Nanobody design against a Marivivens antibiotic biosynthesis monooxygenase

Target, antibiotic biosynthesis monooxygenase from Marivivens (possibly a single domain): MYKFIISIDCLPGTRGKILERAPEAQAATRAEEGCIQYDFFACTDKPDRLVFVETGVDQAAHDFHMEQQHTKDFIAYHEQFNEKLVFETINVASGE

Starting nanobody, numbered sequentially along the chain: QVQLQESGGGLVQAGGSLRLSCAASGSTRPFLRMGWYRQAPGKQREFVAISLGGVNIYAGSVKGRFTISRDNAKNTVYLQMNSLEPEDTAVYYCNVLYNGDKYWGQGTQVTVSA

The predicted pose of the binder on its target:
């Protein structure tokens, strides 16, 4: 199982542009067989900050996700609005 | 300190090709994300391409004409630009992501004449 937390600090006033596309990204990613979680969160007190959490069954599921056209299109879309991006790998204990 | 050095820009006629290179230094680890942006006179800087964990992602305007690649041993990213058009004229900037921050080169000029 893999879990990633992706934090984005957006250019001023652009978080909404990313979040507008989030339902589409969630639906497409959650339809992938190996997807366990794909959720977006808006920071309550930092209007230009968002986080999304990505959890999948294994590395093959992540590789598949990264090769999907919908994934590539969404990354190309939000790349234009991110000012800072932090990608964190979370080690999850087995069976928990 | 992360430092970036672009090369390979120049003047080319429409339909021609150029290959840009960007060598990155100042990291103790390979860069996960390396990419290219460009800025034409009087316009905002725009995304061109990124290489992210072995996956390549392109702006729609360059898809099929430009190819990003990298050599992790040299911490170097390349941009092969084919079928160049006058609208591709811009300063091209190399970019890496390191510790959450974007780092930029000084840019290399690409000029495409009709």

All structures and effects on binding described here were predicted by computer, and none was measured.

The first candidate, Ile50Tyr/Gly100Thr, scored far below the starting design. In the starting nanobody, Ile50 of CDR2 lay against the target's helical Glu79, and Gly100 of CDR3 formed a backbone hydrogen bond with Leu85 on a target strand. The candidate could not be placed reliably. A bulky ring may have crowded the helix, or a branched threonine may have disturbed the backbone pairing.

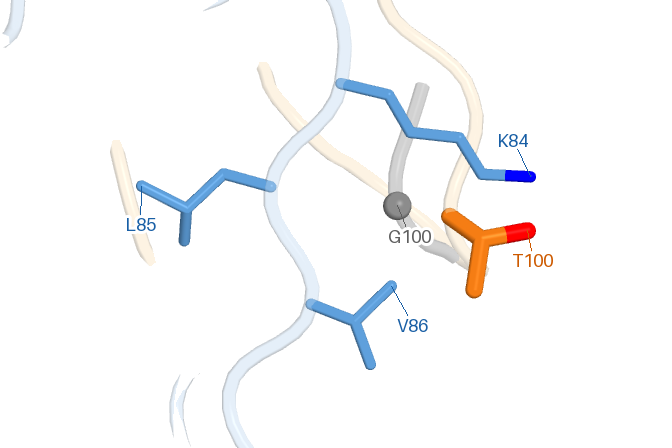
Gly100Thr laid onto the earlier pose beside target Lys84, Leu85 and Val86, with the old side chain gray, the new one orange and the target's residues blue. Each close-up shows one of several predicted models, with close polar atoms joined by dashes; the text goes by what most predictions agree on, which may be fewer bonds.

With Leu97Ile/Lys102Arg, both in CDR3, computed binding stayed about level, and the starting nanobody remained the working design. Ile97 only grazed the target's Leu85, where leucine had made firm contact. Arg102 preserved the salt bridge to the target's Glu79 and the hydrogen bond to the backbone of Asn82, but lost lysine's other contacts with that loop residue. Keeping the positive charge was apparently enough.

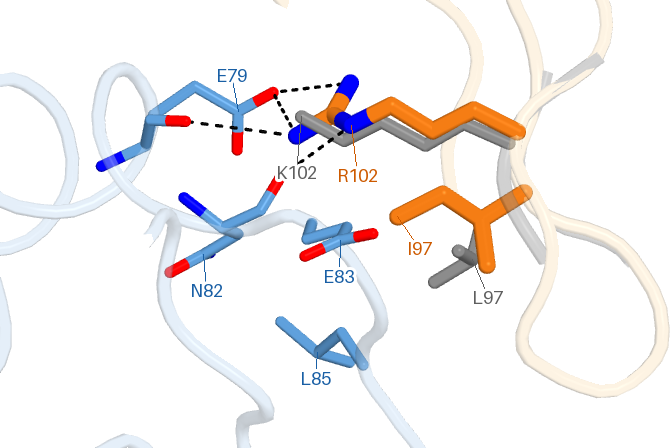
Leu97Ile and Lys102Arg with target Glu79, Asn82, Glu83 and Leu85.

Tyr58Gln/Gly100Asp was predicted to diminish binding sharply. Tyr58 in CDR2 had only brushed the target's Ala76, while Gly100 had paired with the backbone of Leu85, and the candidate had no dependable placement. A second large drop involving Gly100 suggested that a side chain fits poorly there, although the loss of Tyr58 could also have been responsible.

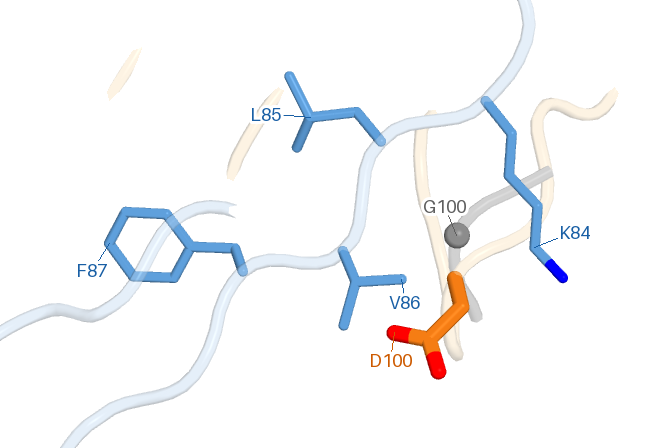
Gly100Asp beside target Lys84, Leu85, Val86 and Phe87.

The modelled interface deteriorated severely with Ile57Leu/Leu97Ile. Ile57 in CDR2 had rested on Lys72, Ile75 and Ala76 of the target helix, and Leu97 on Leu85; no trustworthy binding arrangement remained. Since Ile97 had been tolerated alongside Arg102, Leu57 was the likelier cause. Leucine is the same size as isoleucine but branches farther from the backbone, which may spoil a close fit.

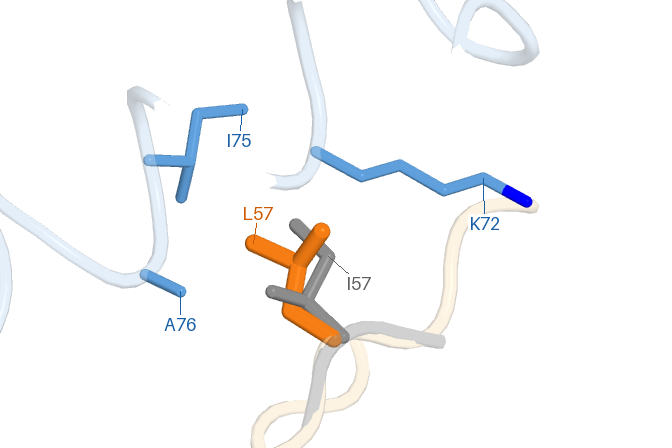
Ile57Leu laid onto the earlier pose, with target Lys72, Ile75 and Ala76.

Computed binding went down with Arg33Lys/Asn56Val. In CDR1, Lys33 retained arginine's salt bridge to the target's Glu79 and also leaned against that residue. In CDR2, Val56 was as marginal to the target's Lys72 as asparagine had been. These contacts did not explain the decline.

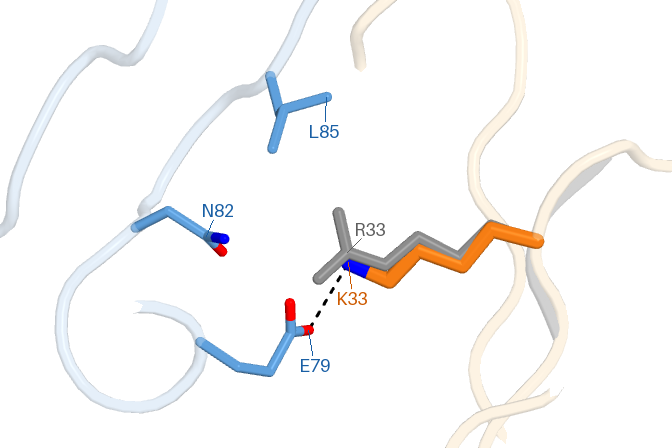
Arg33Lys with target Glu79, Asn82 and Leu85.

Tyr58Glu/Leu97Glu scored far below the working design. It gave up the light touch of Tyr58 on the target's Ala76 and the hydrophobic contact of Leu97 with Leu85, and its position on the target became uncertain. A carboxylate at 97 would face a nonpolar side chain with the acidic Glu79 nearby, a plausible penalty, though Glu58 may have contributed.

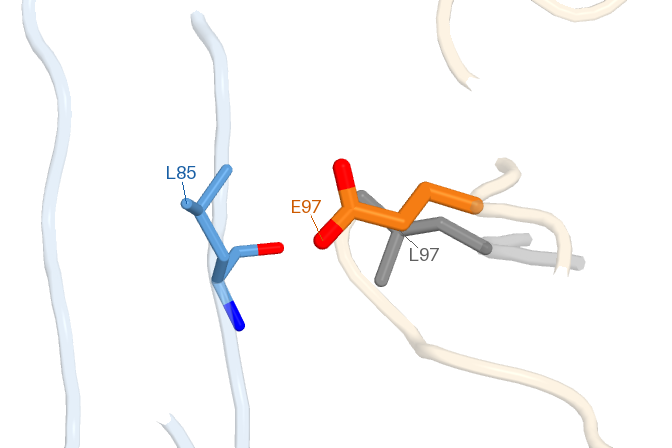
Leu97Glu beside target Leu85.

The modelled interface improved with Arg29Glu/Ile50Met, which became the working design. Neither arginine nor glutamate at 29 in CDR1 held a steady contact with the target. Met50 lay against the target's Glu79 as isoleucine had, and the salt bridge from the nanobody's Asp101 to the target's Lys84 dropped out. Flexible, unbranched methionine may settle more easily against the helix, but the contacts showed no clear gain and neither change was tested alone.

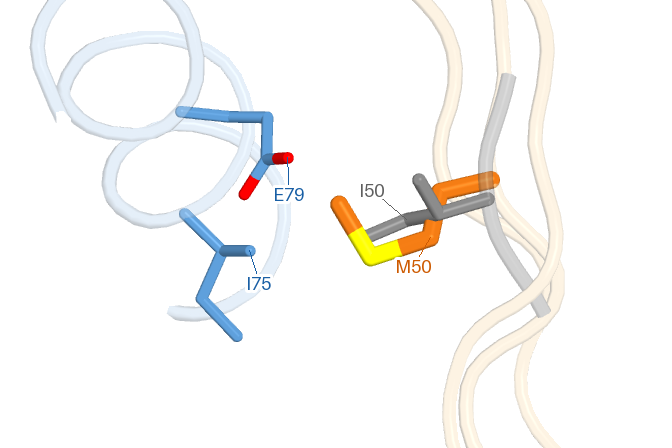
Ile50Met with target Ile75 and Glu79.

Leu52Val/Asp101Tyr sent computed binding steeply down. Leu52 in CDR2 had been in firm contact with the target's Met66, which the shorter valine scarcely reached. Tyr101 in CDR3 lay along the target's Lys84 and hydrogen bonded to it, where aspartate had been making little contact. The lost hydrophobic reach at 52 may have outweighed this gain, or the tyrosine may have carried a cost of its own.

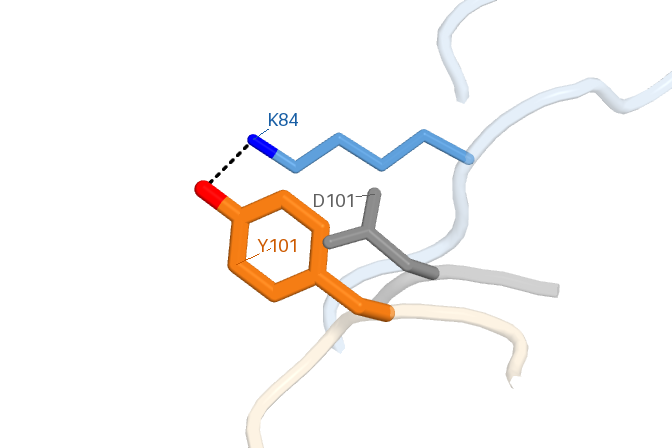
Asp101Tyr beside target Lys84.

Arg33Leu/Asn56Pro was predicted to boost binding, and both changes were carried forward. Leu33 only skimmed the target's Glu79, giving up arginine's salt bridge and its contact with Leu85, while Pro56 stayed as peripheral to Lys72 as asparagine. The nanobody's Leu52 gained contact with the target's Ile75, and its Lys102 lost some contact with Glu79 and Asn82. The salt bridge from 33 was thus dispensable in this pairing. Proline may have steadied CDR2, or leucine may have relieved crowding near Glu79.

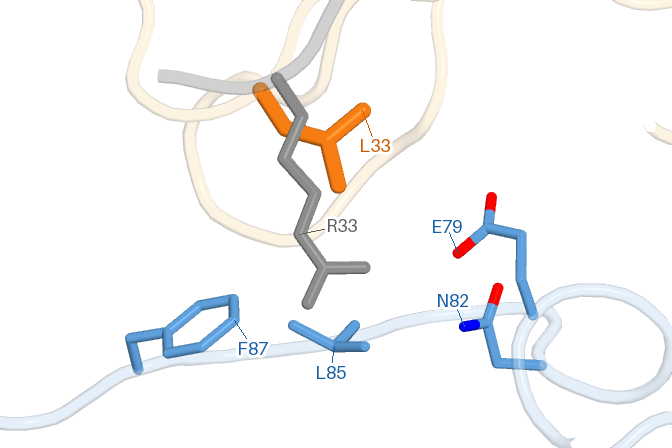
Arg33Leu with target Glu79, Asn82, Leu85 and Phe87.

With Leu52Glu/Leu97Val, the modelled interface deteriorated greatly. In the working design, Leu52 sat against the target's Ile75 and Phe87, and Leu97 against Leu85. The candidate could not be positioned with confidence. It put a charge into one hydrophobic contact and shortened the side chain at the other, and either could have loosened the fit.

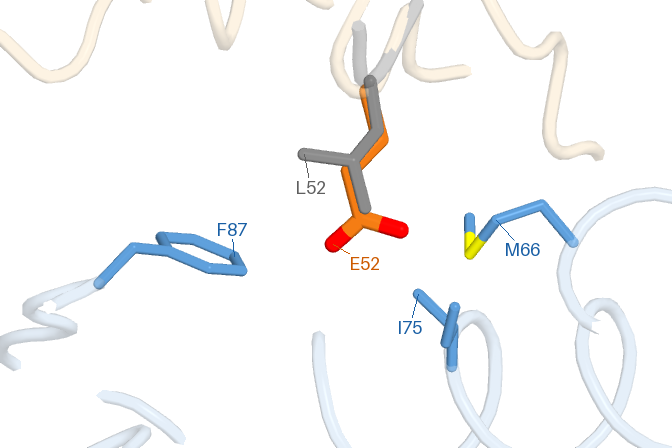
Leu52Glu laid onto the earlier pose, with target Met66, Ile75 and Phe87.

Leu97Tyr/Asp101Ser scored above the working design and replaced it. Leucine had contacted only the target's Leu85, whereas Tyr97 lay against Glu79, Lys84 and Leu85 and hydrogen bonded to Glu79, spanning helix and strand. Ser101 hardly met Lys84, giving up a salt bridge that Asp101 had regained. The nanobody's Leu52 shifted from Ile75 to Met66, and its Lys102 lost a hydrogen bond to Asn82. The broader reach of tyrosine was the most plausible source of the gain, though it was not isolated.

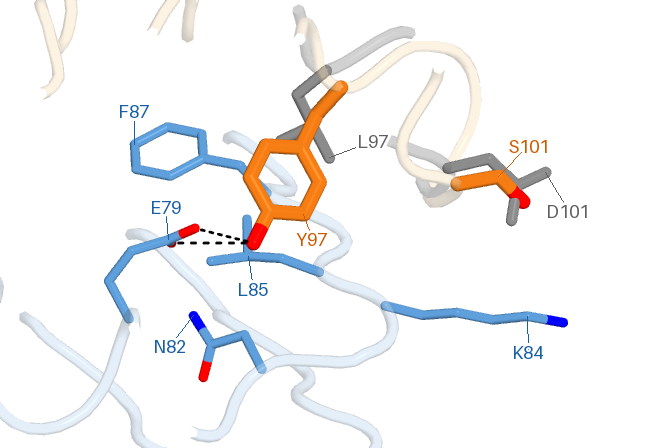
Leu97Tyr and Asp101Ser with target Glu79, Asn82, Lys84, Leu85 and Phe87.

Ile57Val/Tyr58Arg was predicted to diminish binding greatly. Val57 still met the target's Ile75 and Ala76 but no longer reached Lys72, and Arg58, like tyrosine, only grazed Ala76. A salt bridge between the nanobody's framework Lys63 and the target's Asp73 also disappeared. The smaller residue at 57 may have weakened the hold on this stretch of helix, and Tyr58 may have a supporting role within the nanobody.

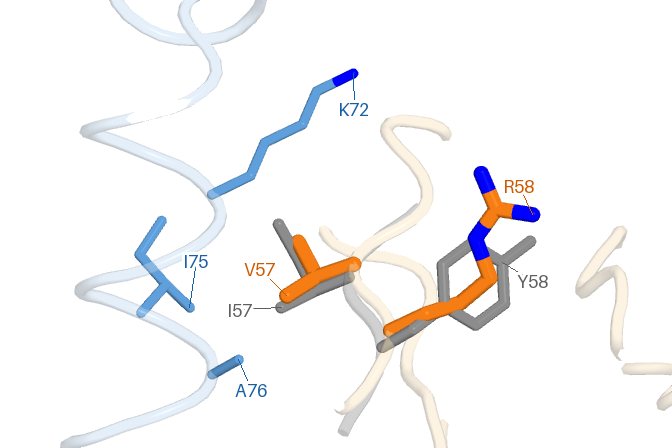
Ile57Val and Tyr58Arg with target Lys72, Ile75 and Ala76.

Computed binding went far down with Ile57Leu/Tyr97Gln, and no reliable arrangement emerged. The changes replaced both the isoleucine on the target helix and the ring linking the target's Glu79 to Lys84 and Leu85. Glutamine can form hydrogen bonds but lacks tyrosine's broad surface. Leu57 had already accompanied a large drop, so either change might have sufficed.

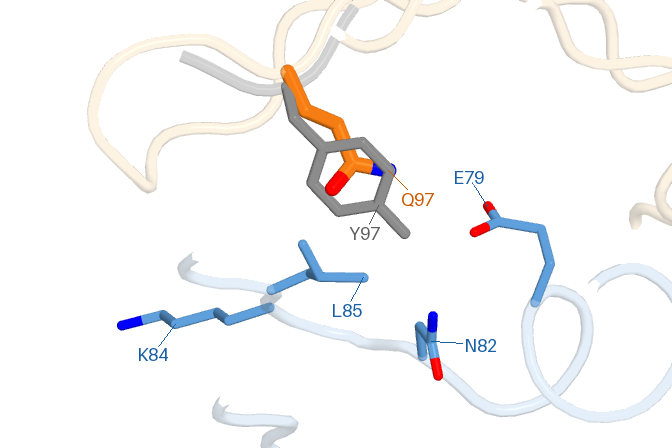
Tyr97Gln laid onto the earlier pose, with target Glu79, Asn82, Lys84 and Leu85.

Met50Ile/Tyr97Asn also scored far below the working design. The restored Ile50 still rested on the target's Glu79. Asn97 made a hydrogen bond to the backbone of Leu85 but lost all of tyrosine's other interactions, and the nanobody's Lys102 exchanged its bond to the Asn82 backbone for another to that residue. A small polar side chain probably left the space between helix and strand underfilled, and removing Met50 may have added to the cost.

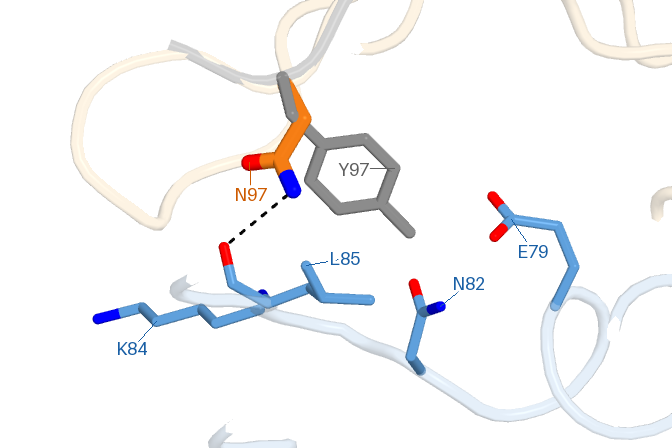
Tyr97Asn with target Glu79, Asn82, Lys84 and Leu85.

The modelled interface deteriorated sharply with Pro56Leu/Tyr58Lys, which could not be placed dependably. Pro56 and Tyr58 had only fringed the target's Lys72 and Ala76, so lost contacts offered little explanation. Both flank the nanobody's Ile57, and they may matter by holding that part of CDR2 in shape.

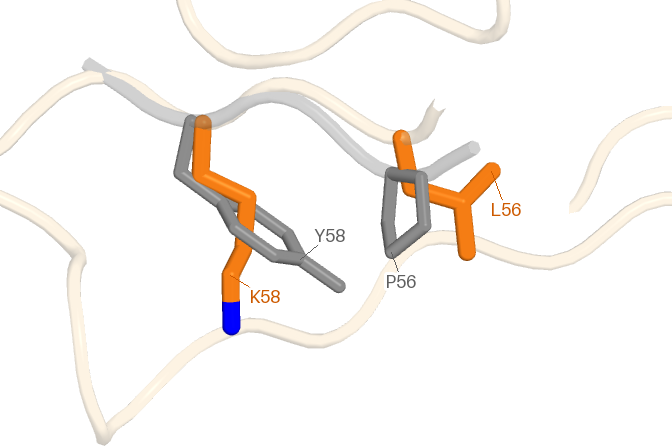
Pro56Leu and Tyr58Lys laid onto the earlier pose, with no target residue near enough to be drawn.

Leu52Ile/Ser101Arg left computed binding essentially unchanged and was not adopted. Ile52 kept leucine's contact with the target's Met66 and added Ile75. Arg101 brought a positive charge close to the target's Lys84, which serine had hardly reached, and the nanobody's Tyr97 lost its contact with that lysine. Better hydrophobic contact and charge repulsion may have cancelled, or both effects may have been small.

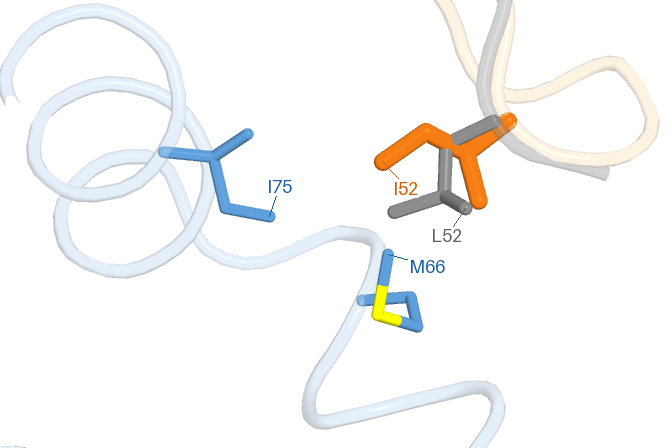
Leu52Ile with target Met66 and Ile75.

Pro56Leu/Ser101Gly was predicted to diminish binding by a wide margin. Old and new residues alike made only glancing contact, at 56 with the target's Lys72 and at 101 with its Lys84, but the salt bridge from the nanobody's Lys63 to the target's Asp73 was lost. Both changes would make their loops more flexible. The recurrence of Leu56 in a large drop hinted that proline's rigidity was useful.

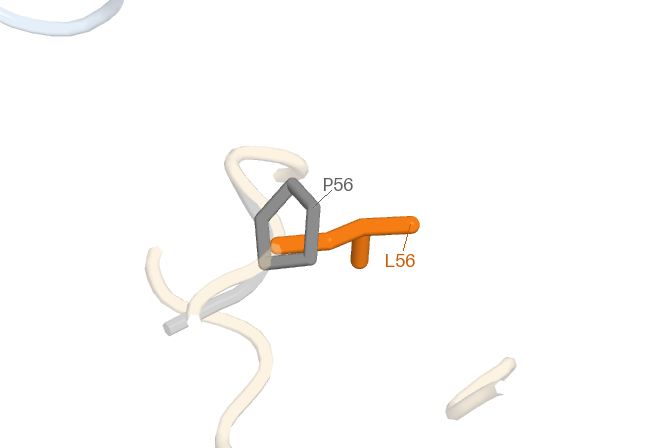
Pro56Leu, with no target residue near enough to be drawn.

Leu33Phe/Tyr97Phe scored far below the working design. Phe33 had no steady contact with the target, whereas leucine had brushed Leu85. Phe97 still lay against Lys84 and Leu85 but lost both the hydrogen bond and the close contact with Glu79. This pointed to a role for the tyrosine hydroxyl, although the bulkier residue at 33 could also have done harm.

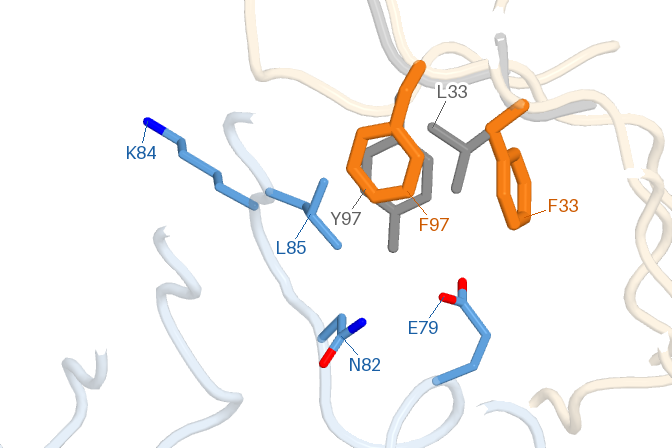
Leu33Phe and Tyr97Phe with target Glu79, Asn82, Lys84 and Leu85.

The best design carried Arg29Glu/Arg33Leu/Ile50Met/Asn56Pro/Leu97Tyr/Asp101Ser. It scored far above the starting nanobody, with a confidently predicted interface.

Its sequence was: QVQLQESGGGLVQAGGSLRLSCAASGSTEPFLLMGWYRQAPGKQREFVAMSLGGVPIYAGSVKGRFTISRDNAKNTVYLQMNSLEPEDTAVYYCNVYYNGSKYWGQGTQVTVSA

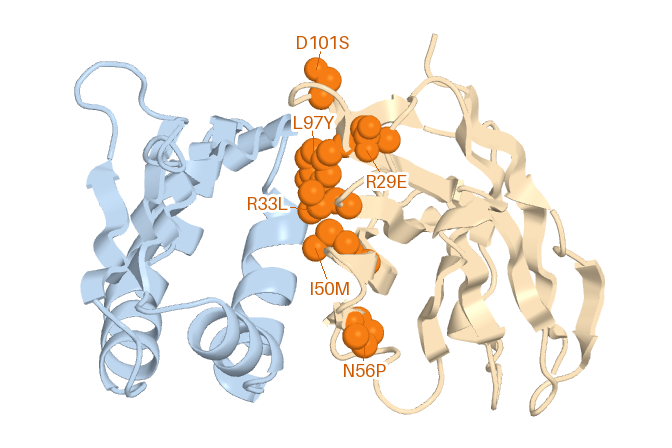
The whole final complex, with the target pale blue, the nanobody pale orange and the side chains that differ from the start as orange spheres.

The predictions favored a binder that covered both the target helix around Glu79 and the strand around Leu85. The target's Glu79 was the hub: it took hydrogen bonds from the nanobody's Tyr37 and Tyr97, a salt bridge from Lys102, and close contact from Phe47 and Met50. Tyrosine was preferred at 97, apparently because its ring reached the strand while its hydroxyl reached Glu79. Position 102 accepted lysine or arginine, and glycine at 100 paired with the Leu85 backbone. Along the helix, the favored arrangement had isoleucine at 57 against the target's Lys72, Ile75 and Ala76, and leucine or isoleucine at 52 against Met66. The nanobody's Leu32 on Phe87, Val55 on Met66 and Lys63 opposite Asp73 completed the interface, though these were never varied.

Because changes came in pairs, the cautions from these predictions were tentative. They argued against a side chain at 100, leucine or valine at 57, a short or acidic residue at 52, and small or acidic residues at 97. They also favored keeping Pro56 and Tyr58, despite how little either touched the target. Salt bridges from 33 and 101 were not needed, and extra contacts alone did not guarantee better computed binding.